The target was the bacterial Gcv operon activator.

Target sequence: MSKRLPPLNALRVFDAAARHLSFTKAAEELFVTQAAVSHQIKSLEDFLGLKLFRRRNRSLLLTEEGQSYYLDIKEIFSAINEATRKLQARSAKGALTVSLLPSFAIQWLVPPPLQL

Starting minibinder sequence: SNYKYPGLTAENDESNIFIEADGNIIIIAVFEEEHAEVVKEMIRDFNPLKITVEIVRDSSGGIVIAITAKWESEEDADKFFDEFIEVLENQ

Computed backbone of the complex, before any changes:
């Protein structure tokens, strides 16, 4: 079974570039250079065999395929975030329960017990 | 056809040249060294204040060359931008 996943870092870059409609602003958000963004988008488009962005006059826009793909990728990253949060909540069960504390009391919490 | 900048002519639909403007700054990404040299030559013809070049290489031998140019004003950058687009679109 060959790998059928696109370059995963390219998907992260695509999400930011699609949201901003600007490679420069995506680069700023991700703390990388515009060249790195361009490289990742080119790699993703080459993998897919189609264009995700197009230019109209001075504006960067998503193609029809790019719009559809962005909606899917956004939902996929949301699902990854939810899976991560769910796992982190389960992992915290066995250490220390700090639920239901009033917000004014949170900064008074002692460090978790030594349960290394 | 565009005989002044021949590296940016009728074969450009396969070149994947990217351009973005941000005020008086223009960023152009190309994926071949030959295109980068032609783009730099064209930028210089428009008398920028500064040109910066960044090269990204991947493990497969792929290359991205990002060329950033700054002009004194947005109007000057726009003159370059409009000419560059005309060059890319005229065959």
């Amino acid at each position: 079974m060959s790998k059928r996943l696109p370059p995963l870092n390219a998907l992260r870059v695509f999400d930011a570039a699609a949201r901003h409609l600007s490679f420069t602003k995506a680069a700023e958000e991700l703390f990388v250079t515009q060249a790195a963004v361009s490289h990742q988008i080119k790699s993703l488009e080459d993998f897919l065999g189609l264009k995700l962005f197009r230019r109209r006059n001075r504006s960067l826009l998503l193609t029809e395929e790019g719009q559809s793909y962005y909606l899917d990728i956004k939902e996929i990253f949301s699902a990854i975030n939810e899976a991560t949060r769910k796992l982190q909540a389960r992992s915290a069960k066995g250490a220390l329960t700090v639920s239901l504390l009033p917000s004014f009391a949170i900064q008074w919490l002692v460090p978790p017990p030594l349960q290394l | 056809s565009n005989y002044k900048y021949p590296g940016l002519t009728a074969e450009n639909d396969e070149s994947n040249i990217f351009i973005e403007a941000d005020g008086n700054i223009i960023i152009i990404a190309v994926f071949e060294e030959e295109h980068a040299e032609v783009v730099k030559e064209m930028i210089r013809d428009f008398n920028p204040l500064k040109i910066t070049v960044e090269i990204v290489r991947d493990s497969s031998g792929g290359i991205v060359i990002a060329i950033t140019a700054k002009w004194e004003s947005e109007e000057d950058a726009d003159k370059f931008f409009d000419e560059f687009i005309e060059v890319l679109e005229n065959q």

All structures and binding outcomes described here were predicted by computation, and none was measured in an experiment.

The first candidate, F81->N in the binder's second helix, was level with the starting design by the score. F81 had rested against target R58, whereas asparagine only grazed target N57 and R58. Binder D82 and E89 lost their salt bridges, but new packing by binder F18 and A21 may have compensated. The starting design remained the parent sequence.

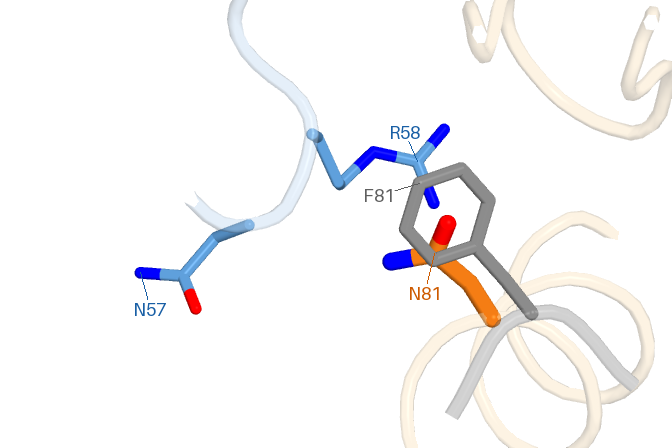
Binder swap F81->N beside target N57 and R58, with the old side chain in gray, the new one in orange and target residues in blue. Throughout, dashed lines are the polar contacts of just the one model drawn; the text follows the consensus of the predictions, so the two can differ.

D82->L, in the same helix, also left the score essentially unchanged. Leucine gave up the salt bridge to target R58 and found no lasting contact, while binder F18, E20 and F81 added packing. That bridge appeared dispensable, although the swap was not kept.

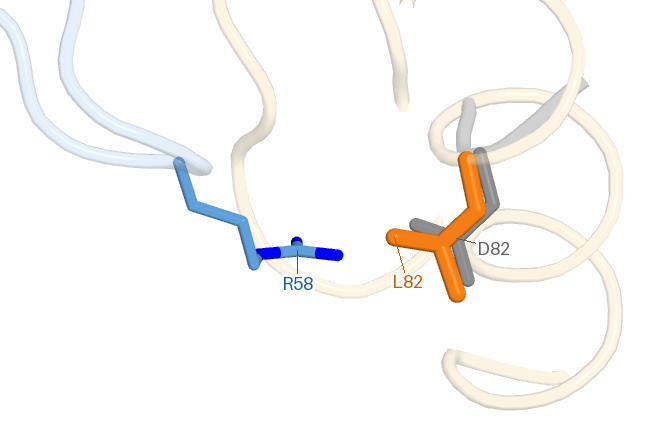
Binder swap D82->L beside target R58.

E20->R, in the first strand, was far inferior by the score. E20 had hydrogen-bonded to target S22 and T24 and to the backbone of target F23 and T24. With arginine, no reliable binding pose emerged, probably because a long, positive hydrogen-bond donor could not replace a carboxylate accepting bonds from hydroxyls and backbone amides.

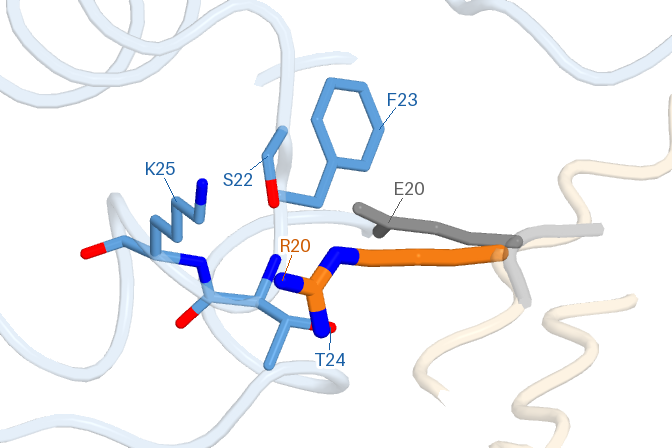
Binder swap E20->R, overlaid on the parent pose, near target S22, F23, T24 and K25.

The candidate carrying E20->V scored as far inferior to the parent sequence, and it too could not be placed with confidence. Valine added neither bulk nor positive charge, so the likely cause common to both swaps was the loss of glutamate's hydrogen bonds.

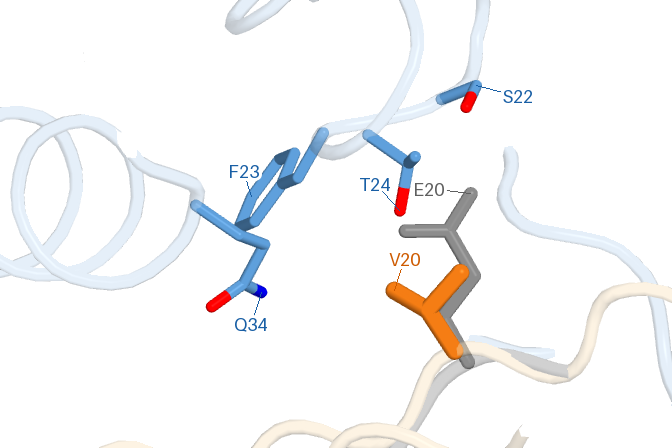
Binder swap E20->V, overlaid on the parent pose, near target S22, F23, T24 and Q34.

F31->V/D78->R was far inferior by the score. In the parent sequence, loop residue F31 had lain against target K42, and D78 in the second helix had paired with target R58. The candidate had no dependable pose. Reduced packing and repulsion between arginines were both plausible causes, but could not be separated.

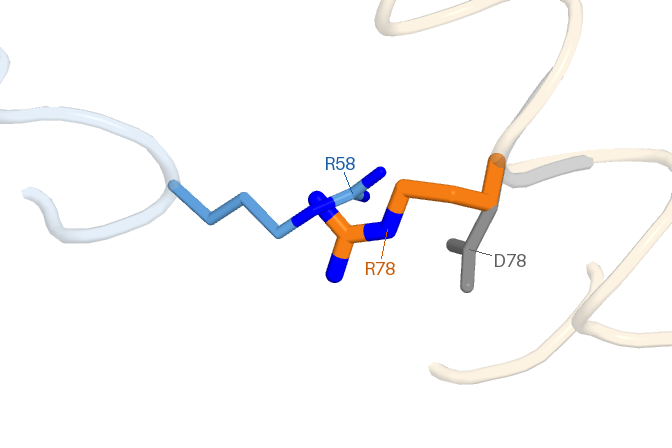
Binder swap D78->R, overlaid on the parent pose, beside target R58.

In the fourth strand, V64->W gave a far inferior score. Valine had sat against target H39, and the prediction with tryptophan did not settle on a trustworthy complex. The indole ring was probably too large for the space between the binder's sheet and the target helix.

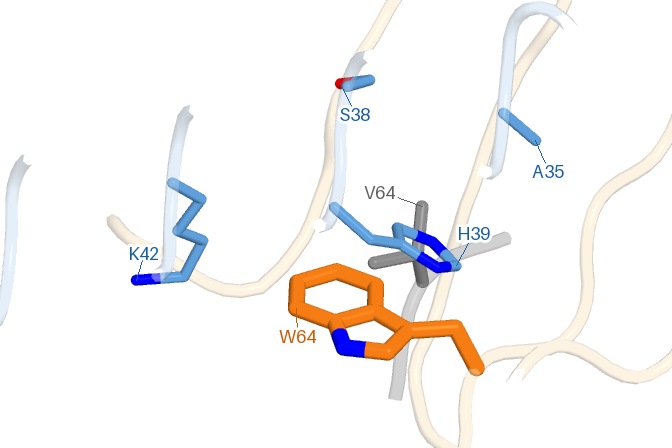
Binder swap V64->W near target A35, S38, H39 and K42.

I27->T/V56->D, in the second and third strands, was far superior by the score and became the parent sequence. T27 kept isoleucine's contact with target Q34 but not with T24. D56 retained valine's packing against target A35 and H39, reached target A36, and hydrogen-bonded to H39 through both side chain and backbone. Binder F18 also gained packing against target S38 and I41, and binder E54 moved its hydrogen bond from target T33 to the Q34 backbone. Pairing a carboxylate with histidine plausibly helped, although neither swap was tested alone.

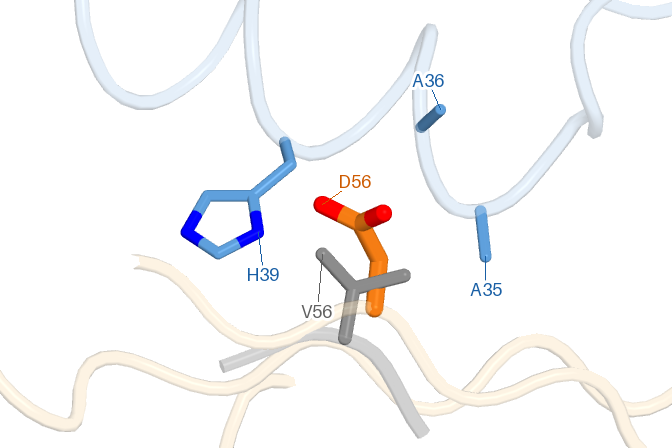
Binder swap V56->D near target A35, A36 and H39.

By the score, I19->A in the first strand was inferior to the new parent sequence. Both side chains only brushed target R55, so direct contacts did not explain the result. Binder F81 lost its contact with target N57 and binder D82 its bridge to target R58, suggesting that isoleucine had helped position the second helix.

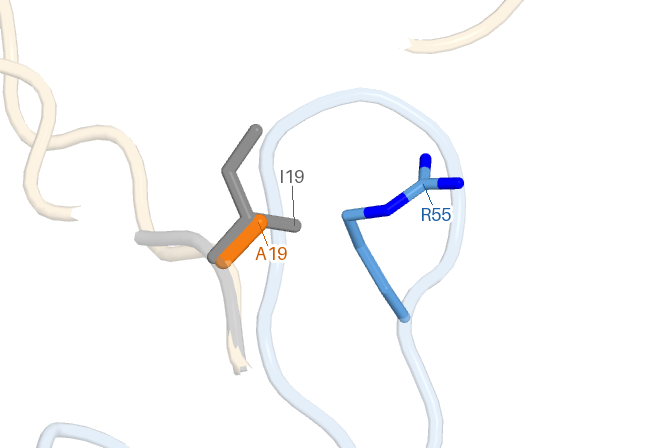
Binder swap I19->A beside target R55.

V64->A proved superior by the score and was carried forward. Valine had touched target A35, S38 and H39, while alanine touched only H39. However, binder F31 now reached target S38, and binder A66 reached target Q34. Together with the tryptophan result, this suggested that a small residue here let the sheet sit closer to the target helix.

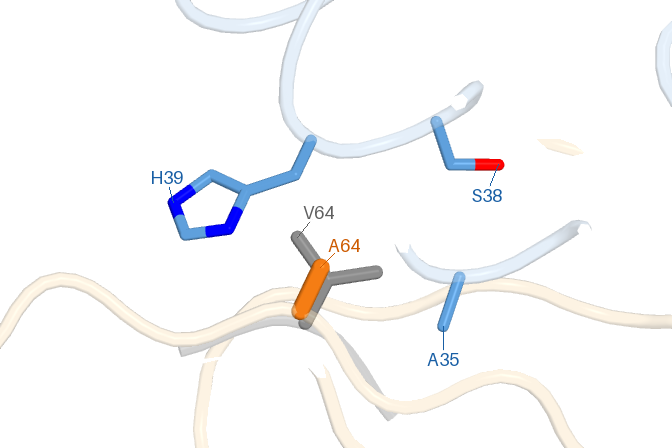
Binder swap V64->A near target A35, S38 and H39.

The candidate with E54->H/A66->Q, in the third and fourth strands, was far inferior by the score. Histidine stayed against target T33 but lost glutamate's hydrogen bond to the target Q34 backbone. Glutamine kept alanine's packing and bonded to the backbone of target Q34 and A35, yet binder F18 and F81 each shed some packing. The new bonds apparently did not offset the missing carboxylate, the added bulk, or both.

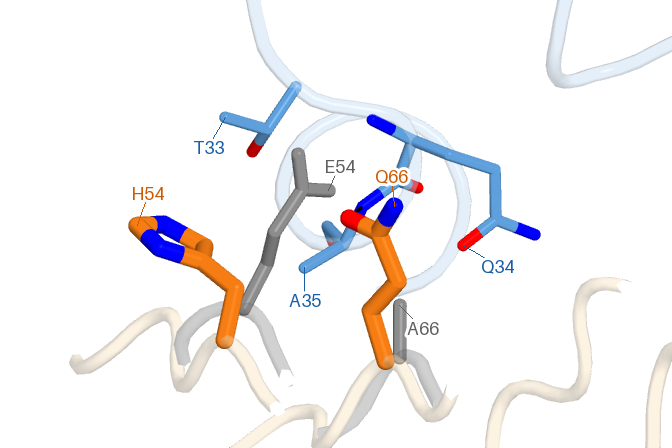
Binder swaps E54->H/A66->Q near target T33, Q34 and A35.

D58->A, in the third strand, scored about the same as the parent sequence and was not retained. Aspartate had packed against and hydrogen-bonded to target H39, which alanine scarcely reached. Binder D56 still engaged that histidine, perhaps making D58 redundant.

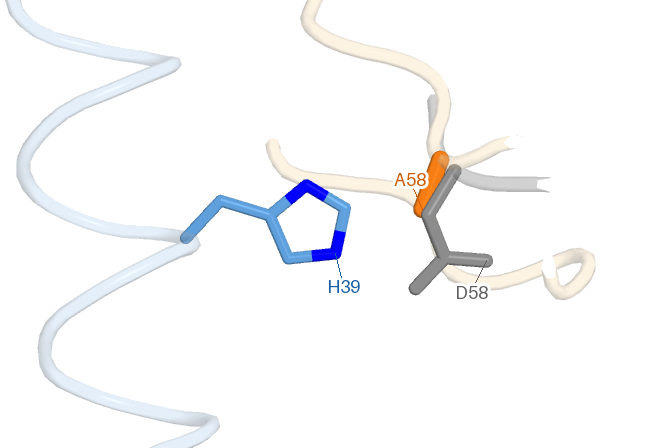
Binder swap D58->A beside target H39.

E54->F/E89->Q produced an inferior score. Phenylalanine preserved the contact with target T33, but its ring could not hydrogen-bond to the target Q34 backbone. In the second helix, neutral Q89 lost the salt bridge to target R55. Either loss could have contributed.

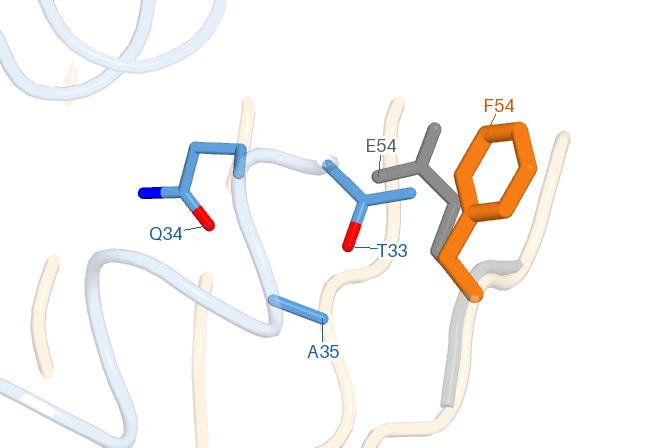
Binder swap E54->F near target T33, Q34 and A35.

The loop swap D13->W was superior by the score and entered the parent sequence. Aspartate had made no persistent target contact, and tryptophan only skimmed target R55. Its neighbors changed more: binder E14 replaced binder E89 as the salt-bridge partner of R55, and the backbones of binder E14 and S15 hydrogen-bonded to target K51 and K42, respectively. The benefit therefore seemed indirect, perhaps arising from a changed loop conformation.

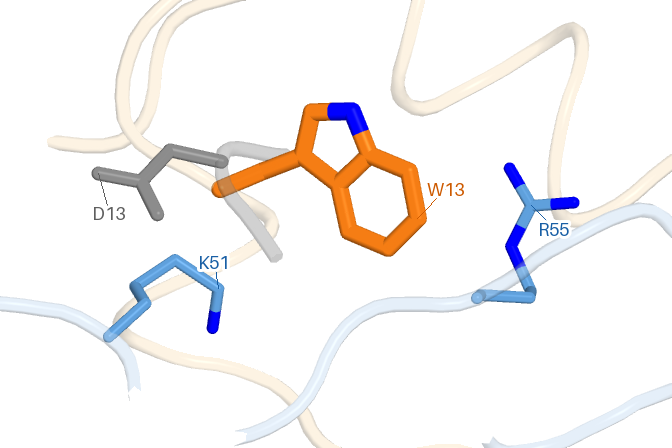
Binder swap D13->W near target K51 and R55.

Against that parent sequence, I19->W/D78->N was far inferior by the score. Unlike isoleucine, W19 packed against target R55 and bonded to the target N57 backbone, while N78 reduced the salt bridge with target R58 to a hydrogen bond. Binder E14 and I85 lost their interactions with R55, and binder S15 lost its bond to target K42. The large ring may have displaced useful contacts, though the lost charge could also have mattered.

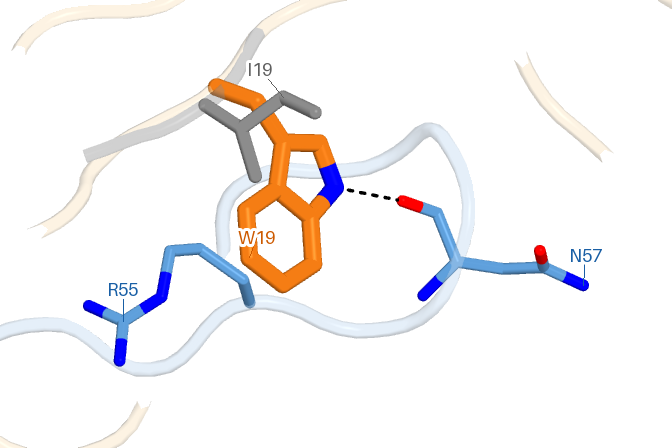
Binder swap I19->W near target R55 and N57.

E14->D/D56->L also scored as far inferior. The shorter D14 held neither target K51 nor R55, and the neighboring binder S15 released target K42. Leucine lay against target A35, A36 and H39 but made none of aspartate's hydrogen bonds to H39. Packing seemed a poor substitute for these polar contacts, but each swap's share remained unresolved.

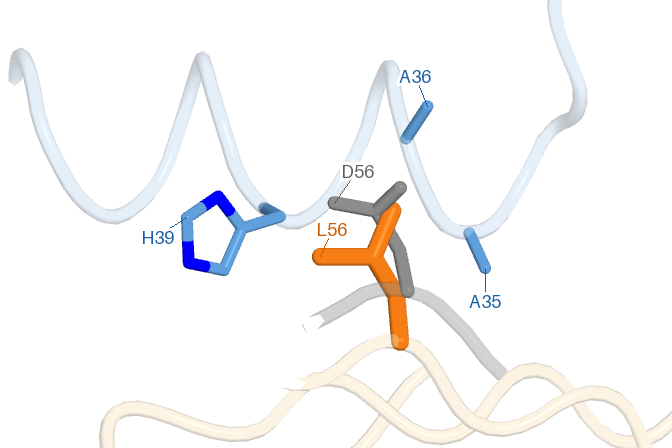
Binder swap D56->L near target A35, A36 and H39.

With F31->E, the candidate was far inferior by the score. Glutamate formed a salt bridge with target K42 but lost phenylalanine's contact with target S38. Binder F18 also came away from target S38 and I41, and binder E14 lost its bridge to target R55. The aromatic ring probably supported a packed patch that was worth more than the new charge pair.

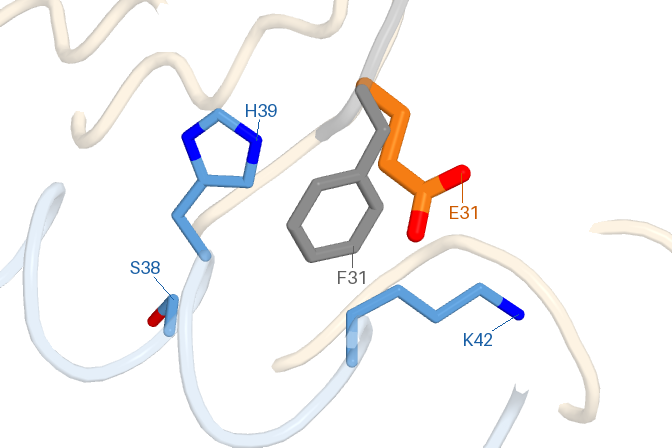
Binder swap F31->E near target S38, H39 and K42.

F81->I/I85->V was on a par with the parent sequence by the score and was not adopted. The smaller side chains largely gave up packing against target R55, N57 and R58, and binder E14 and D82 lost their salt bridges. New contacts from binder I19, G23 and E74 to the same arginines may have compensated, as these flexible side chains can reach alternative partners.

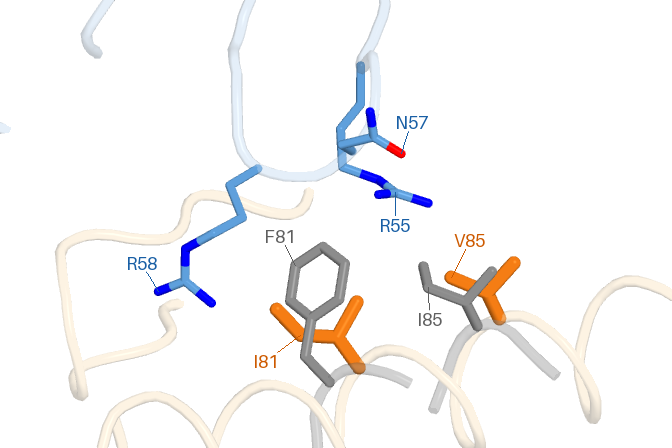
Binder swaps F81->I/I85->V near target R55, N57 and R58.

E54->L was inferior by the score. Like histidine and phenylalanine, leucine kept the contact with target T33 but lost the hydrogen bond to the target Q34 backbone. Binder E14 also lost its bond to target K51, while binder E89 regained target R55. This single swap supported the inference that position 54 benefited from a carboxylate.

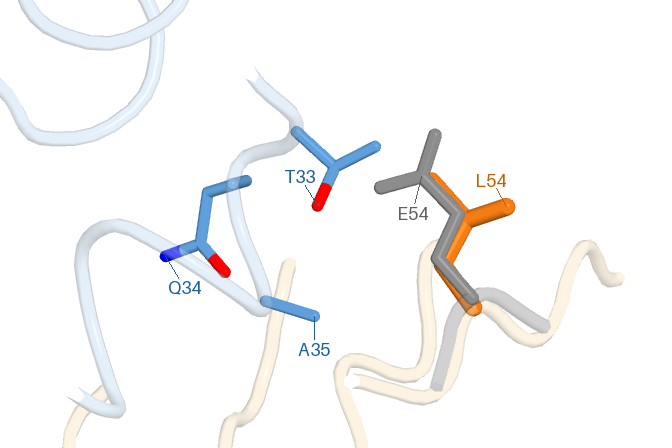
Binder swap E54->L near target T33, Q34 and A35.

The best design overall carried D13->W/I27->T/V56->D/V64->A. It was far superior to the start by the score, and its interface was predicted with confidence.

Final sequence: SNYKYPGLTAENWESNIFIEADGNIITIAVFEEEHAEVVKEMIRDFNPLKITVEIDRDSSGGIAIAITAKWESEEDADKFFDEFIEVLENQ

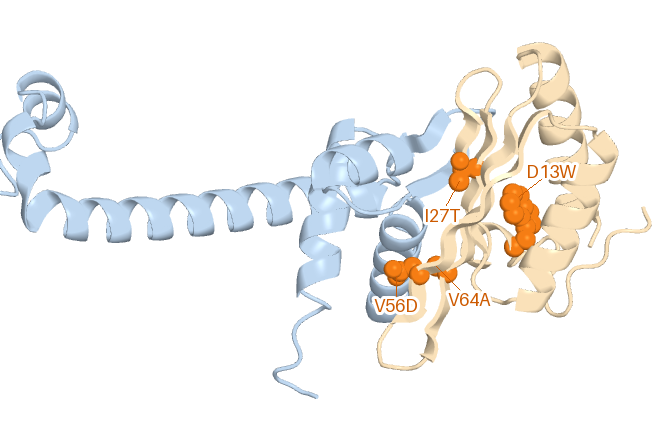
The final complex, with the target in pale blue, the binder in pale orange and side chains that differ from the start as orange spheres.

The predictions favored a binder with acidic side chains placed to accept hydrogen bonds: E20 at target S22, F23 and T24, E54 at the target Q34 backbone, and D56, introduced alongside T27, at target H39. They also favored aromatic packing by binder F18 and F31 around target S38 and K42, a small residue at binder position 64, and W13 in a loop that engaged target K42, K51 and R55. Binder positions 58, 81, 82 and 85 tolerated the swaps tried. For predicted binding, the changes to avoid were removing the carboxylate at binder position 20 or 54, adding bulk at 64, trimming I19 to alanine and trading the F31 ring for a charge. Paired swaps argued less directly against enlarging binder I19 or A66, shortening E14, or removing the negative charge of D56 or D78.